# Mutations in an antibody Fv modelled against a RelE/StbE family toxin

The target is a bacterial RelE/StbE family mRNA interferase from a type II toxin-antitoxin system: MEMLQLIDRKAQDILADPYRFKPLRKPLQNKRRVHVGGSFVLIYEINEKEKIVTLVDFDHHDNIYQI

The starting antibody Fv is: VH: QVQLQESGPGLVKPSETLSLTCTVSGGSIRRGFDVRGWIRQPPGKGLEWIGSIFLYVTTYYNPSLKSRVTISVDTSKNQFSLKMNSMTAADTAVYYCARNTFYFELGGLFGYSTVFDYWGQGTLVTVSS VL: QSALTQPPSVSGAPGQRVAISCTGSSANIKGYGVVHWYQQLPRTAPKLLIYGNSYRASGVPDRFSGSQSGTSASLVITGLQPEDEADYFCQSWDRSTYLAVFGTGTKVTVL

Here is the predicted structure of the unmutated complex.
């Protein structure tokens, strides 16, 4: 439950300025990353046409780049 | 594209435990952000949300079912599961698994929300002796 | 947890307009103001139709529209077609409790 509250607060930061946080490297540059709680990373996408942000992935930074 | 498929027994005896599995294909169960849910529909009736699991560890259940429901995820098998104890004839229904996507509007006032954007085909579970 | 209230059925002739209401308590809808709509064709799984009150899901014709005001939401079908004969469910989601609630469902009949 506490982690979901951290995500919610970070989602408010994204809402205020969705371009504030860095894009991922190619070929994933349409996705952006932001740190949550120090050790976790939230990945999101911006759909400019629809004016929608989709929250795509969330995990510990050691795990987030493993596919 | 993501596809969901329910599997499990179609017949359960009264008082026994239902165990269903949902297998995800066309994409992996991601560790962080897919919300996975179970919804049921008694024949000829409406939809009832059973519960959902967020971050593969945090669960939320319909308060009316909470005491007898468990949802879990096996990321290595790309599956999530429903167990429902103490089945009765009233639990006869089509059971659907579904996946949620989290989103929010740019310039919106509501914060993030989630929606069941992918549904399995459903599996009928009959509770009968 | 009370279901959202919908009329049991509505009907219209081809080409007509029908509207389906979805009414909740302040805890269901007003709490975060977001309602989704699902279409369920006979003997099939539900399919997302409208999300976030008014956004059409991919492939949904523009004759379907949604809106929300106060503790009520509405789905409108204009230019009614025979293939729109289905059950329609609204659904709310509470961001603070993570609970989901479906509406009671509405059967649309095309005359």
């Amino acid at each position: 439950m506490e982690m979901l509250q951290l995500i919610d607060r970070k989602a408010q930061d994204i809402l205020a300025d969705p371009y504030r946080f860095k894009p991922l490297r190619k070929p994933l540059q349409n996705k952006r990353r932001v740190h949550v709680g120090g050790s976790f990373v939230l990945i999101y996408e911006i759909n400019e046409k629809e004016k929608i942000v989709t929250l795509v992935d969330f995990d510990h930074h050691d795990n987030i780049y493993q596919i | 594209q993501v596809q969901l498929q329910e599997s499990g027994p179609g017949l359960v005896k009264p008082s026994e435990t239902l165990s269903l599995t949902c297998t995800v294909s066309g994409g992996s169960i991601r560790r962080g952000f897919d919300v996975r849910g179970w919804i049921r529909q008694p024949p000829g009736k409406g939809l009832e949300w059973i519960g959902s699991i967020f971050l593969y560890v945090t669960t939320y259940y319909n308060p009316s079912l909470k005491s007898r429901v468990t949802i879990s995820v096996d990321t290595s098998k790309n599956q999530f599961s429903l167990k429902m104890n103490s089945m009765t004839a009233a639990d006869t229904a089509v059971y659907y698994c579904a996946r949620n996507t989290f989103y929010f509007e740019l310039g919106g006032l509501f914060g993030y929300s989630t929606v069941f954007d992918y549904w399995g085909q459903g599996t009928l579970v009959t509770v009968s002796s | 947890q009370s279901a959202l209230t919908q009329p049991p059925s509505v009907s219209g002739a081809p080409g007509q307009r029908v509207a389906i209401s979805c009414t909740g308590s302040s805890a269901n809808i007003k709490g975060y103001g977001v309602v989704h709509w699902y279409q369920q064709l006979p003997r099939t799984a539900p399919k997302l139709l409208i999300y976030g009150n008014s956004y059409r899901a991919s492939g949904v014709p523009d004759r379907f529209s949604g809106s929300q005001s106060g503790t009520s939401a509405s789905l409108v079908i204009t230019g009614l077609q025979p293939e729109d004969e289905a059950d329609y469910f609204c659904q709310s989601w509470d961001r603070s409790t993570y609970l989901a609630v479906f509406g009671t469902g509405t059967k649309v009949t095309v005359l």

The site combines a helical face of the target (Leu4, Ile7, Asp8, Ala11, Ile14, Leu15) with a strand region from Lys51 to Asp59. Numbering is sequential along each chain. All structures and binding outcomes are computed, not measured. Each mutant is built on and compared with the reference, the best design so far.

## The heavy-chain loops

Heavy L106K replaces a CDR-H3 leucine that rests on target Pro18, Lys51 and Val53 and shares a backbone hydrogen bond with that lysine. Predicted binding is weaker than for the reference. The mutant cannot be placed reliably, but a charge plausibly suits this largely nonpolar patch poorly.

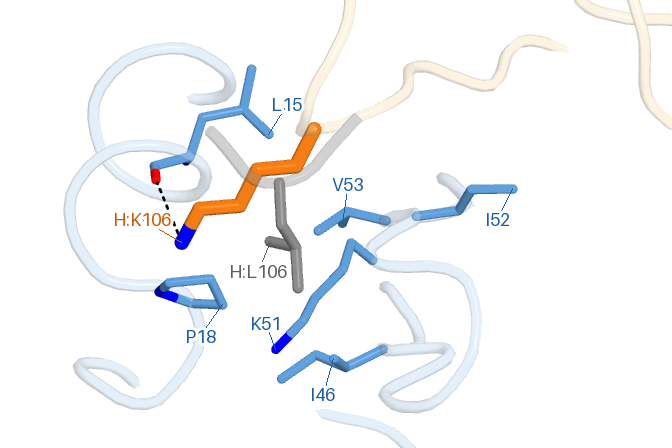
Heavy L106K near target Pro18, Lys51 and Val53, with the old side chain gray, the new one orange and target residues blue. Dashes in these pictures mark polar contacts in a single prediction; only those that persist from model to model count as bonds in the text.

Heavy F54L removes a CDR-H2 ring lying against target Leu4 and Ile7. The mutation yields a roughly equivalent binder in the model and is not kept. The leucine makes no lasting contact, but salt bridges from heavy Arg30 to target Asp59 and heavy Arg31 to target Asp57 appear and may compensate.

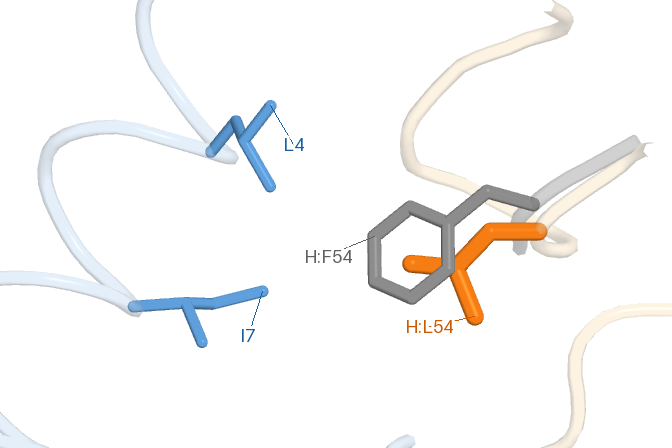
Heavy F54L beside target Leu4 and Ile7.

Heavy G108S adds a side chain at a CDR-H3 position with no persistent target contact. The mutant is predicted to engage about as tightly as the reference, which stands. Serine only grazes target Leu15, suggesting room for a small polar group but little for it to do.

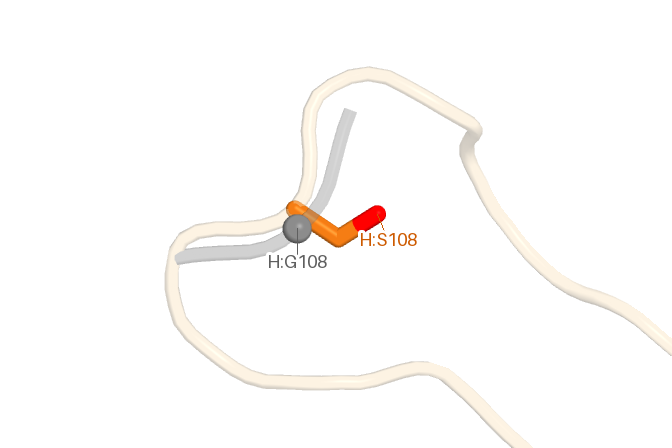
Heavy G108S, with no target residue near enough to draw.

Heavy F33P + Y112K changes a CDR-H1 ring seated among target Ile7, Leu42 and Leu55 to Phe58, and a CDR-H3 tyrosine against target Asp8. The mutant is expected to stick less well than the reference. Its pose is uncertain; losing the ring's broad contact is a plausible cause, although the lysine may contribute.

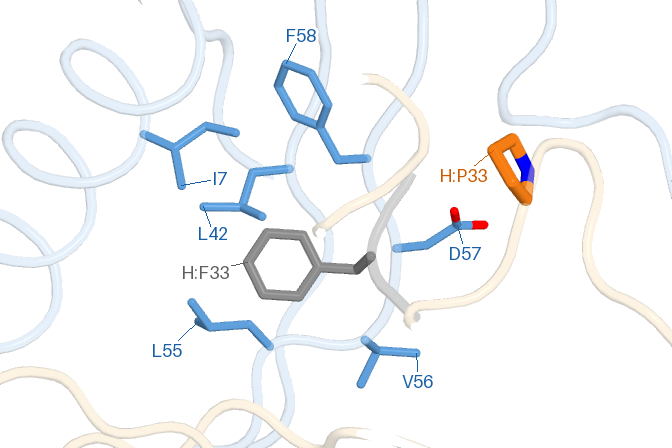
Heavy F33P, laid onto the earlier design's pose, among target Ile7, Leu42, Leu55 and Phe58.

Heavy F104I alters a CDR-H3 residue that touches target Ile14, Leu15, Val53 and Leu55 and pairs with the backbone of that valine. Binding is predicted to be far tighter, and this mutant becomes the reference. Isoleucine retains those interactions and adds target Ala11, which heavy Tyr112 now also reaches, while heavy Glu105 meets target Ile52. A compact branched side chain probably fits between helix and strand better than the ring.

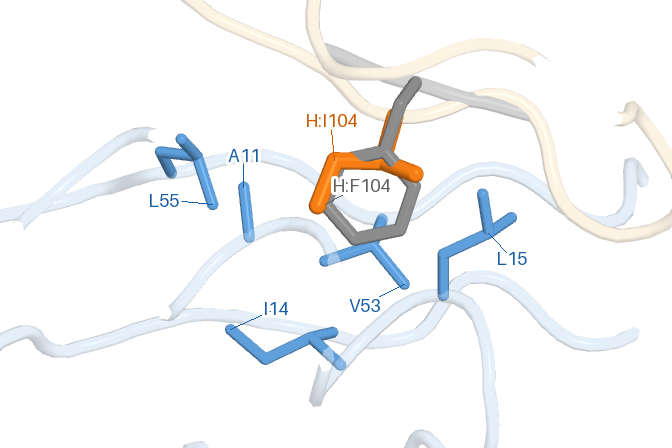
Heavy F104I among target Ala11, Ile14, Leu15, Val53 and Leu55.

## CDR-H3 and its neighbours along the target strand

Heavy F102Q + light Y51E replaces a ring on target Leu55, at a position that also bonds to that leucine's backbone, and a framework tyrosine skimming target Ile52. Computationally, the mutant binds far less favorably than the reference. No dependable pose emerges. Both mutations put polar groups near aliphatic side chains, and either could be costly.

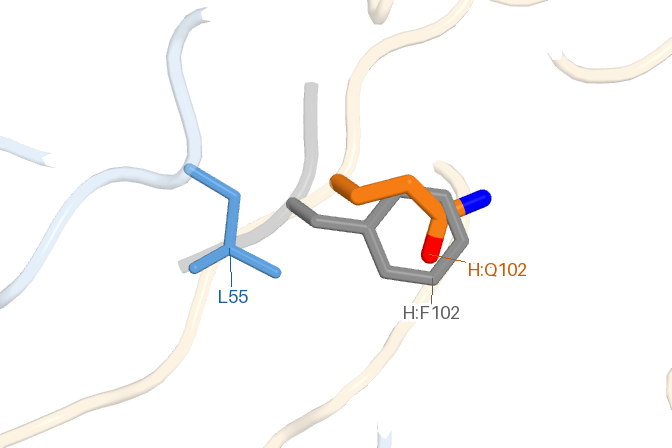
Heavy F102Q beside target Leu55.

Heavy Y103R + F110M changes a tyrosine resting on target Ile52 and a phenylalanine marginally touching target Gln12 and Leu15. Against the reference, predicted binding is far weaker. The new contacts cannot be assigned. Arginine may cover the isoleucine less well than a ring does, but its effect is not separated from that of methionine.

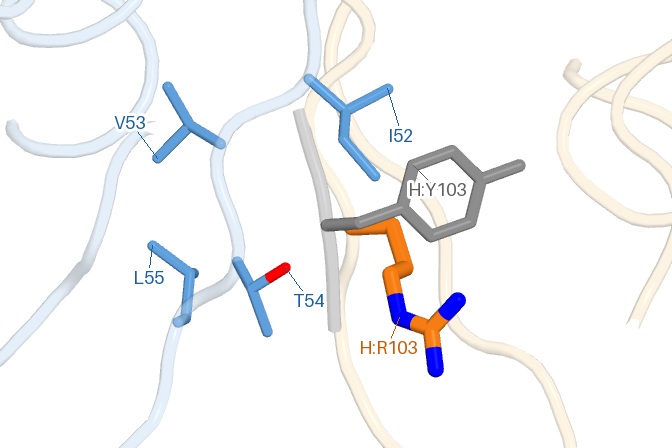
Heavy Y103R alongside target Ile52, Val53, Thr54 and Leu55.

Heavy G107D + F110K puts charges at two positions that only brush target Leu15 and, for the phenylalanine, target Gln12. The pair makes a better predicted binder and is carried forward. Aspartate lies against target Lys51, while the new lysine has no stable target partner. Charge complementarity may help, though no salt bridge is seen, as may replacing a little-used hydrophobic ring; neither mutation is tested alone.

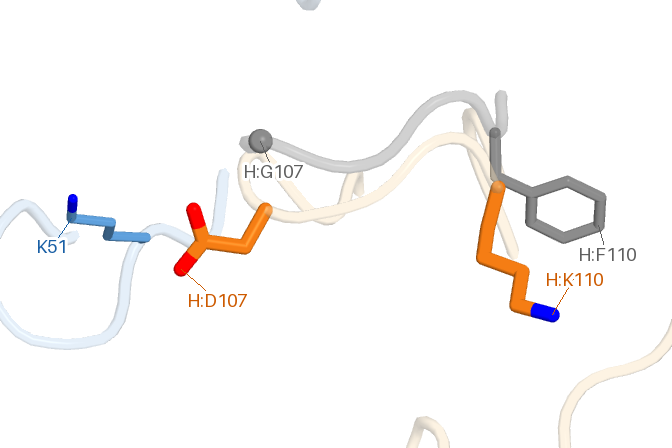
Heavy G107D + F110K with target Lys51.

Heavy D107W + light R95N removes that aspartate from target Lys51, along with a CDR-L3 arginine that just reaches target Asp8. The modelled mutant engages far less tightly than the reference. Without a reliable pose, the bulk of tryptophan and the loss of complementary charges remain only candidate explanations.

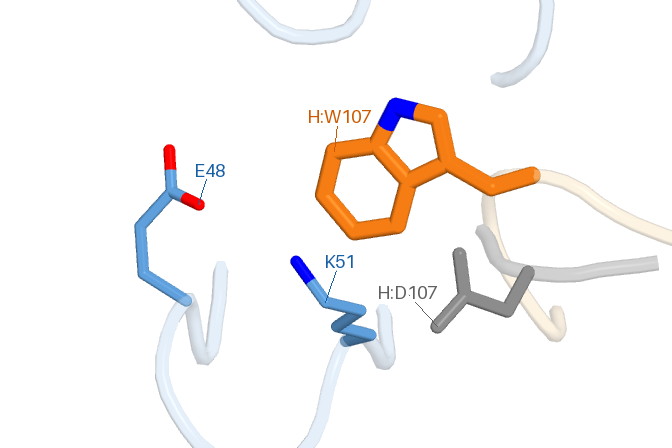
Heavy D107W near target Glu48 and Lys51.

Heavy F33D changes only the ring that contacts target Ile7, Leu42, Leu55, Asp57 and Phe58. This mutant is predicted to hold the target far more weakly than the reference. Aspartate maintains none of those contacts. A short carboxylate presumably cannot cover the hydrophobic patch and may be repelled by target Asp57.

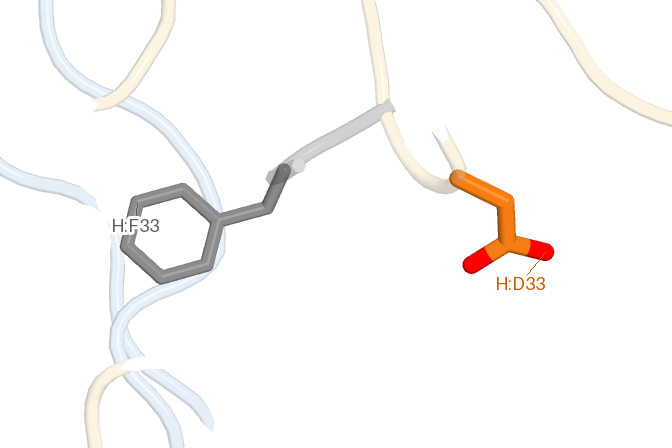
Heavy F33D, with the old binder laid onto the new pose and no target residue near enough to draw.

Heavy F102Q + Y112L replaces the ring on target Leu55 and the tyrosine on target Asp8 and Ala11. The computed complex is far looser than the reference. Glutamine keeps its position's contact and backbone bond, while leucine leaves the helix for target Leu55, and heavy Gly32 loses a backbone bond to target Phe58. Backbone pairing may be insufficient without the ring, though either mutation could be responsible.

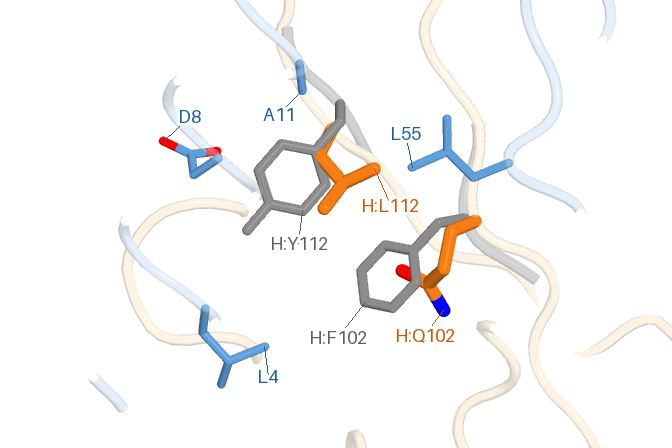
Heavy F102Q + Y112L with target Leu4, Asp8, Ala11 and Leu55.

## The helical face and adjoining strand

Heavy F54Y + light Y55Q alters rings lying on target Leu4 and Ile52, respectively. In the calculation, the mutant binds comparably to the reference and is not adopted. The new tyrosine keeps target Leu4, whereas glutamine only skims target Glu50 and Ile52. Both positions appear tolerant, unless opposing effects cancel.

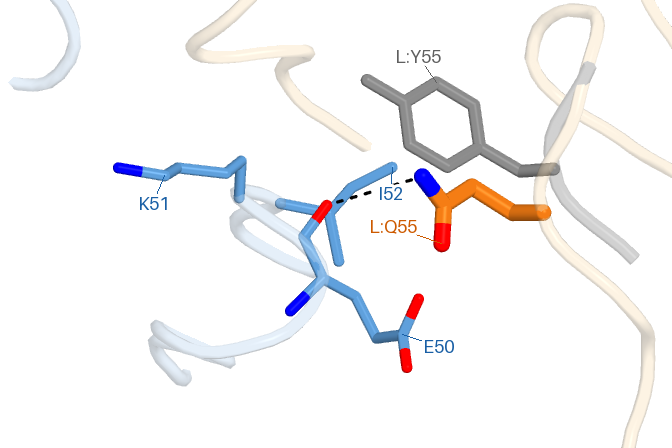
Light Y55Q near target Glu50, Lys51 and Ile52.

Heavy E105V + Y112L replaces a glutamate against target Ile52 and, again, the tyrosine on target Asp8 and Ala11. Predicted binding is stronger, making this mutant the reference. Leucine here keeps the helix contacts, and valine lightly touches target Leu15, Lys51 and Ile52. Heavy Tyr60, Tyr103 and Leu106 gain target Leu4, Thr54 and Ile52, respectively, suggesting that the pair lets the loops sit more closely. Since heavy Y112L is acceptable here, heavy F102Q is the likelier liability in their earlier pairing.

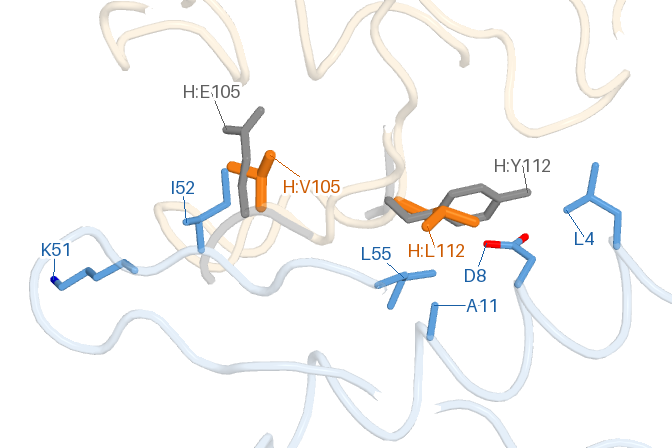
Heavy E105V + Y112L with target Asp8, Ala11, Lys51 and Ile52.

Heavy T58D changes a CDR-H2 threonine in faint contact with target Met1. The result is an approximately equivalent predicted binder, and the reference is unchanged. Aspartate touches that methionine just as faintly, so this peripheral position probably leaves the charge solvated.

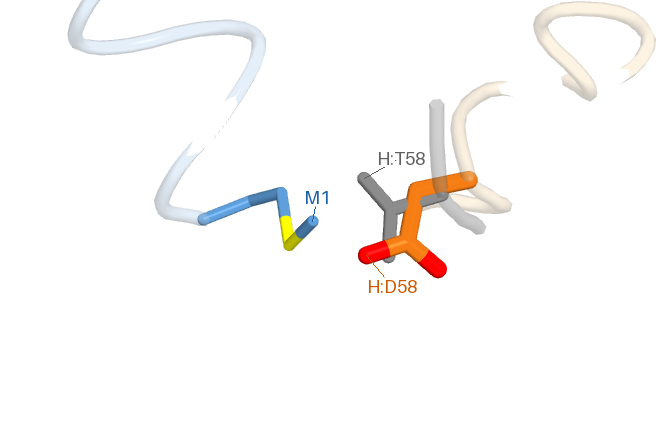
Heavy T58D beside target Met1.

Heavy T58L + F102E changes the same threonine and the ring that now contacts target Leu4 as well as Leu55. The mutant is expected to stick far less well than the reference. Leucine reaches target Met3; glutamate keeps its contact and backbone bond with target Leu55 but loses target Leu4. Heavy Asp107 and light Tyr55 also lose hydrogen bonds to the target Lys51 backbone. A charge among leucines is the likelier cause, consistent with the glutamine mutants, although heavy position 102 is never changed alone.

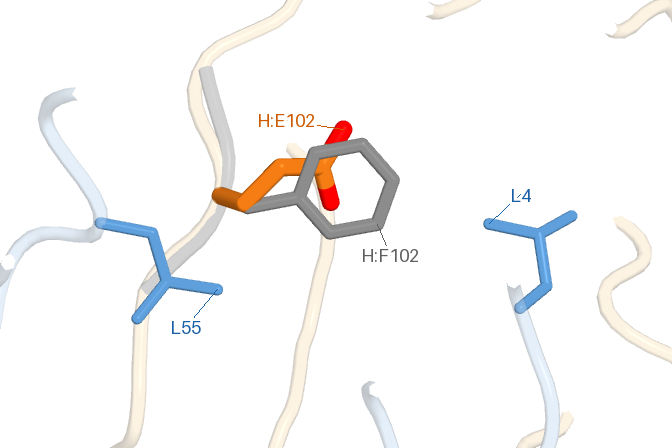
Heavy F102E near target Leu4 and Leu55.

## Around the ends of the target strand

Heavy L112I + light Y51R changes the leucine on target Asp8 and Ala11 and the framework tyrosine now resting on target Ile52. Modelled binding is far looser than for the reference. Isoleucine keeps those helix contacts and adds target Leu55, and arginine forms a salt bridge with target Glu50. However, heavy Asp107 and light Tyr55 again lose their bonds to the target Lys51 backbone, and the latter also leaves target Ile52. Disturbed strand contacts, from either mutation, may outweigh the gains.

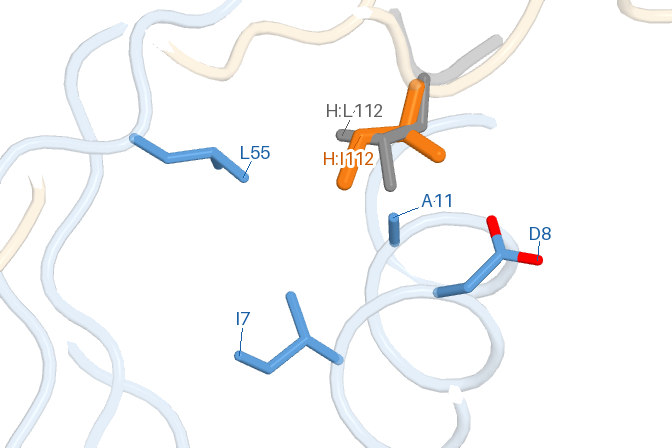
Heavy L112I among target Ile7, Asp8, Ala11 and Leu55.

Heavy G32I + V105G replaces a CDR-H1 glycine grazing target Phe58 and the valine near target Leu15, Lys51 and Ile52. Relative to the reference, predicted affinity is far weaker. Isoleucine finds no steady partner, and the new glycine retains only the same slight contacts. Heavy Asp107 loses its backbone bond to target Lys51, and heavy Leu109 leaves target Leu15. The mutated residues' own contacts explain little; removing or adding glycine may change loop shape or flexibility.

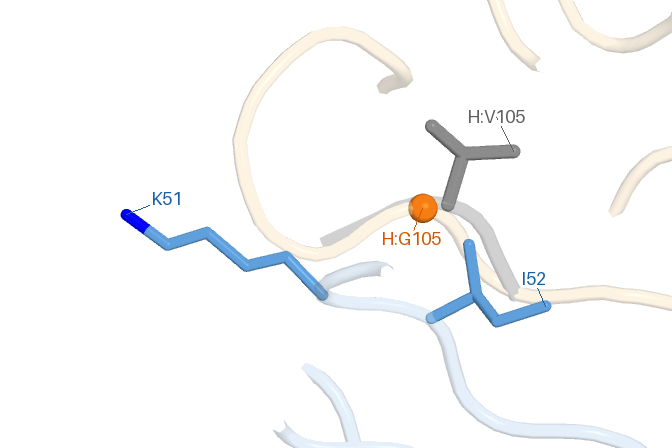
Heavy V105G beside target Lys51 and Ile52.

Heavy G32N + D107N changes that CDR-H1 glycine and the aspartate that rests on target Lys51 and pairs with its backbone. The mutant is a roughly equivalent binder by prediction and is not kept. Heavy Asn32 brushes target Asp57, Phe58 and Asp59, while heavy Asn107 loses the packing but preserves the backbone bond. Neither the glycine nor the negative charge therefore seems essential.

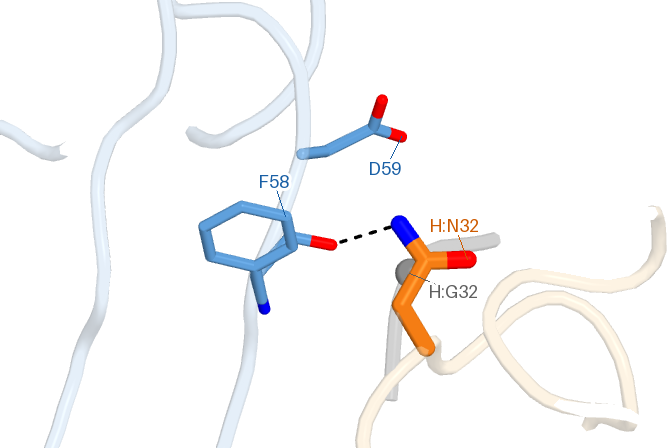
Heavy G32N near target Phe58 and Asp59.

## The interface as a whole

The best design carries heavy F104I + E105V + G107D + F110K + Y112L and an unchanged light chain. Its interface is confidently modelled, and it is predicted to bind far better than the starting Fv.

Its sequence is: VH: QVQLQESGPGLVKPSETLSLTCTVSGGSIRRGFDVRGWIRQPPGKGLEWIGSIFLYVTTYYNPSLKSRVTISVDTSKNQFSLKMNSMTAADTAVYYCARNTFYIVLDGLKGLSTVFDYWGQGTLVTVSS VL: QSALTQPPSVSGAPGQRVAISCTGSSANIKGYGVVHWYQQLPRTAPKLLIYGNSYRASGVPDRFSGSQSGTSASLVITGLQPEDEADYFCQSWDRSTYLAVFGTGTKVTVL

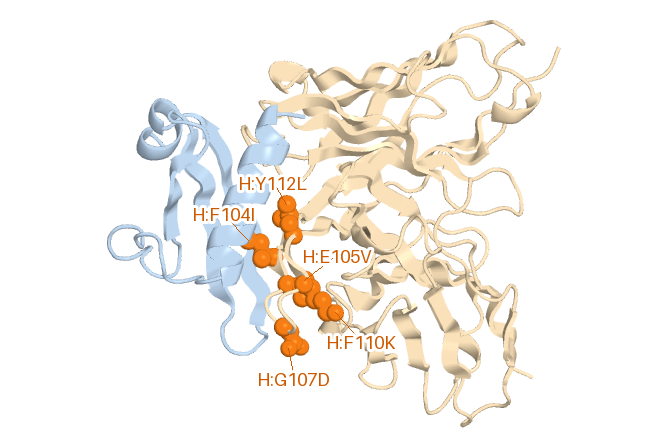
The final complex, with the target pale blue, the binder pale orange and side chains that differ from the start as orange spheres.

The predictions favor a CDR-H3 that pairs its backbone with target Lys51, Val53 and Leu55 while filling the space between strand and helix with nonpolar side chains. Single mutants give the clearest support, favoring isoleucine over phenylalanine at heavy 104, leucine over lysine at heavy 106 and, in CDR-H1, phenylalanine over aspartate at heavy 33.

Paired mutants suggest, less directly, keeping aromatic rings at heavy 102, heavy 103 and light 51, with valine at heavy 105, leucine at heavy 112 and a small polar residue, aspartate or asparagine, at heavy 107. Around this core, heavy Arg31 and light Arg95 form salt bridges with target Asp59 and Asp8. Heavy 54, 58 and 108 tolerate some substitution without predicted gain, and heavy 110 accommodates lysine.

The predictions disfavor charged or polar replacements in the hydrophobic core. They also disfavor combinations that break the hydrogen bonds to the target Lys51 backbone, even when new contacts form elsewhere.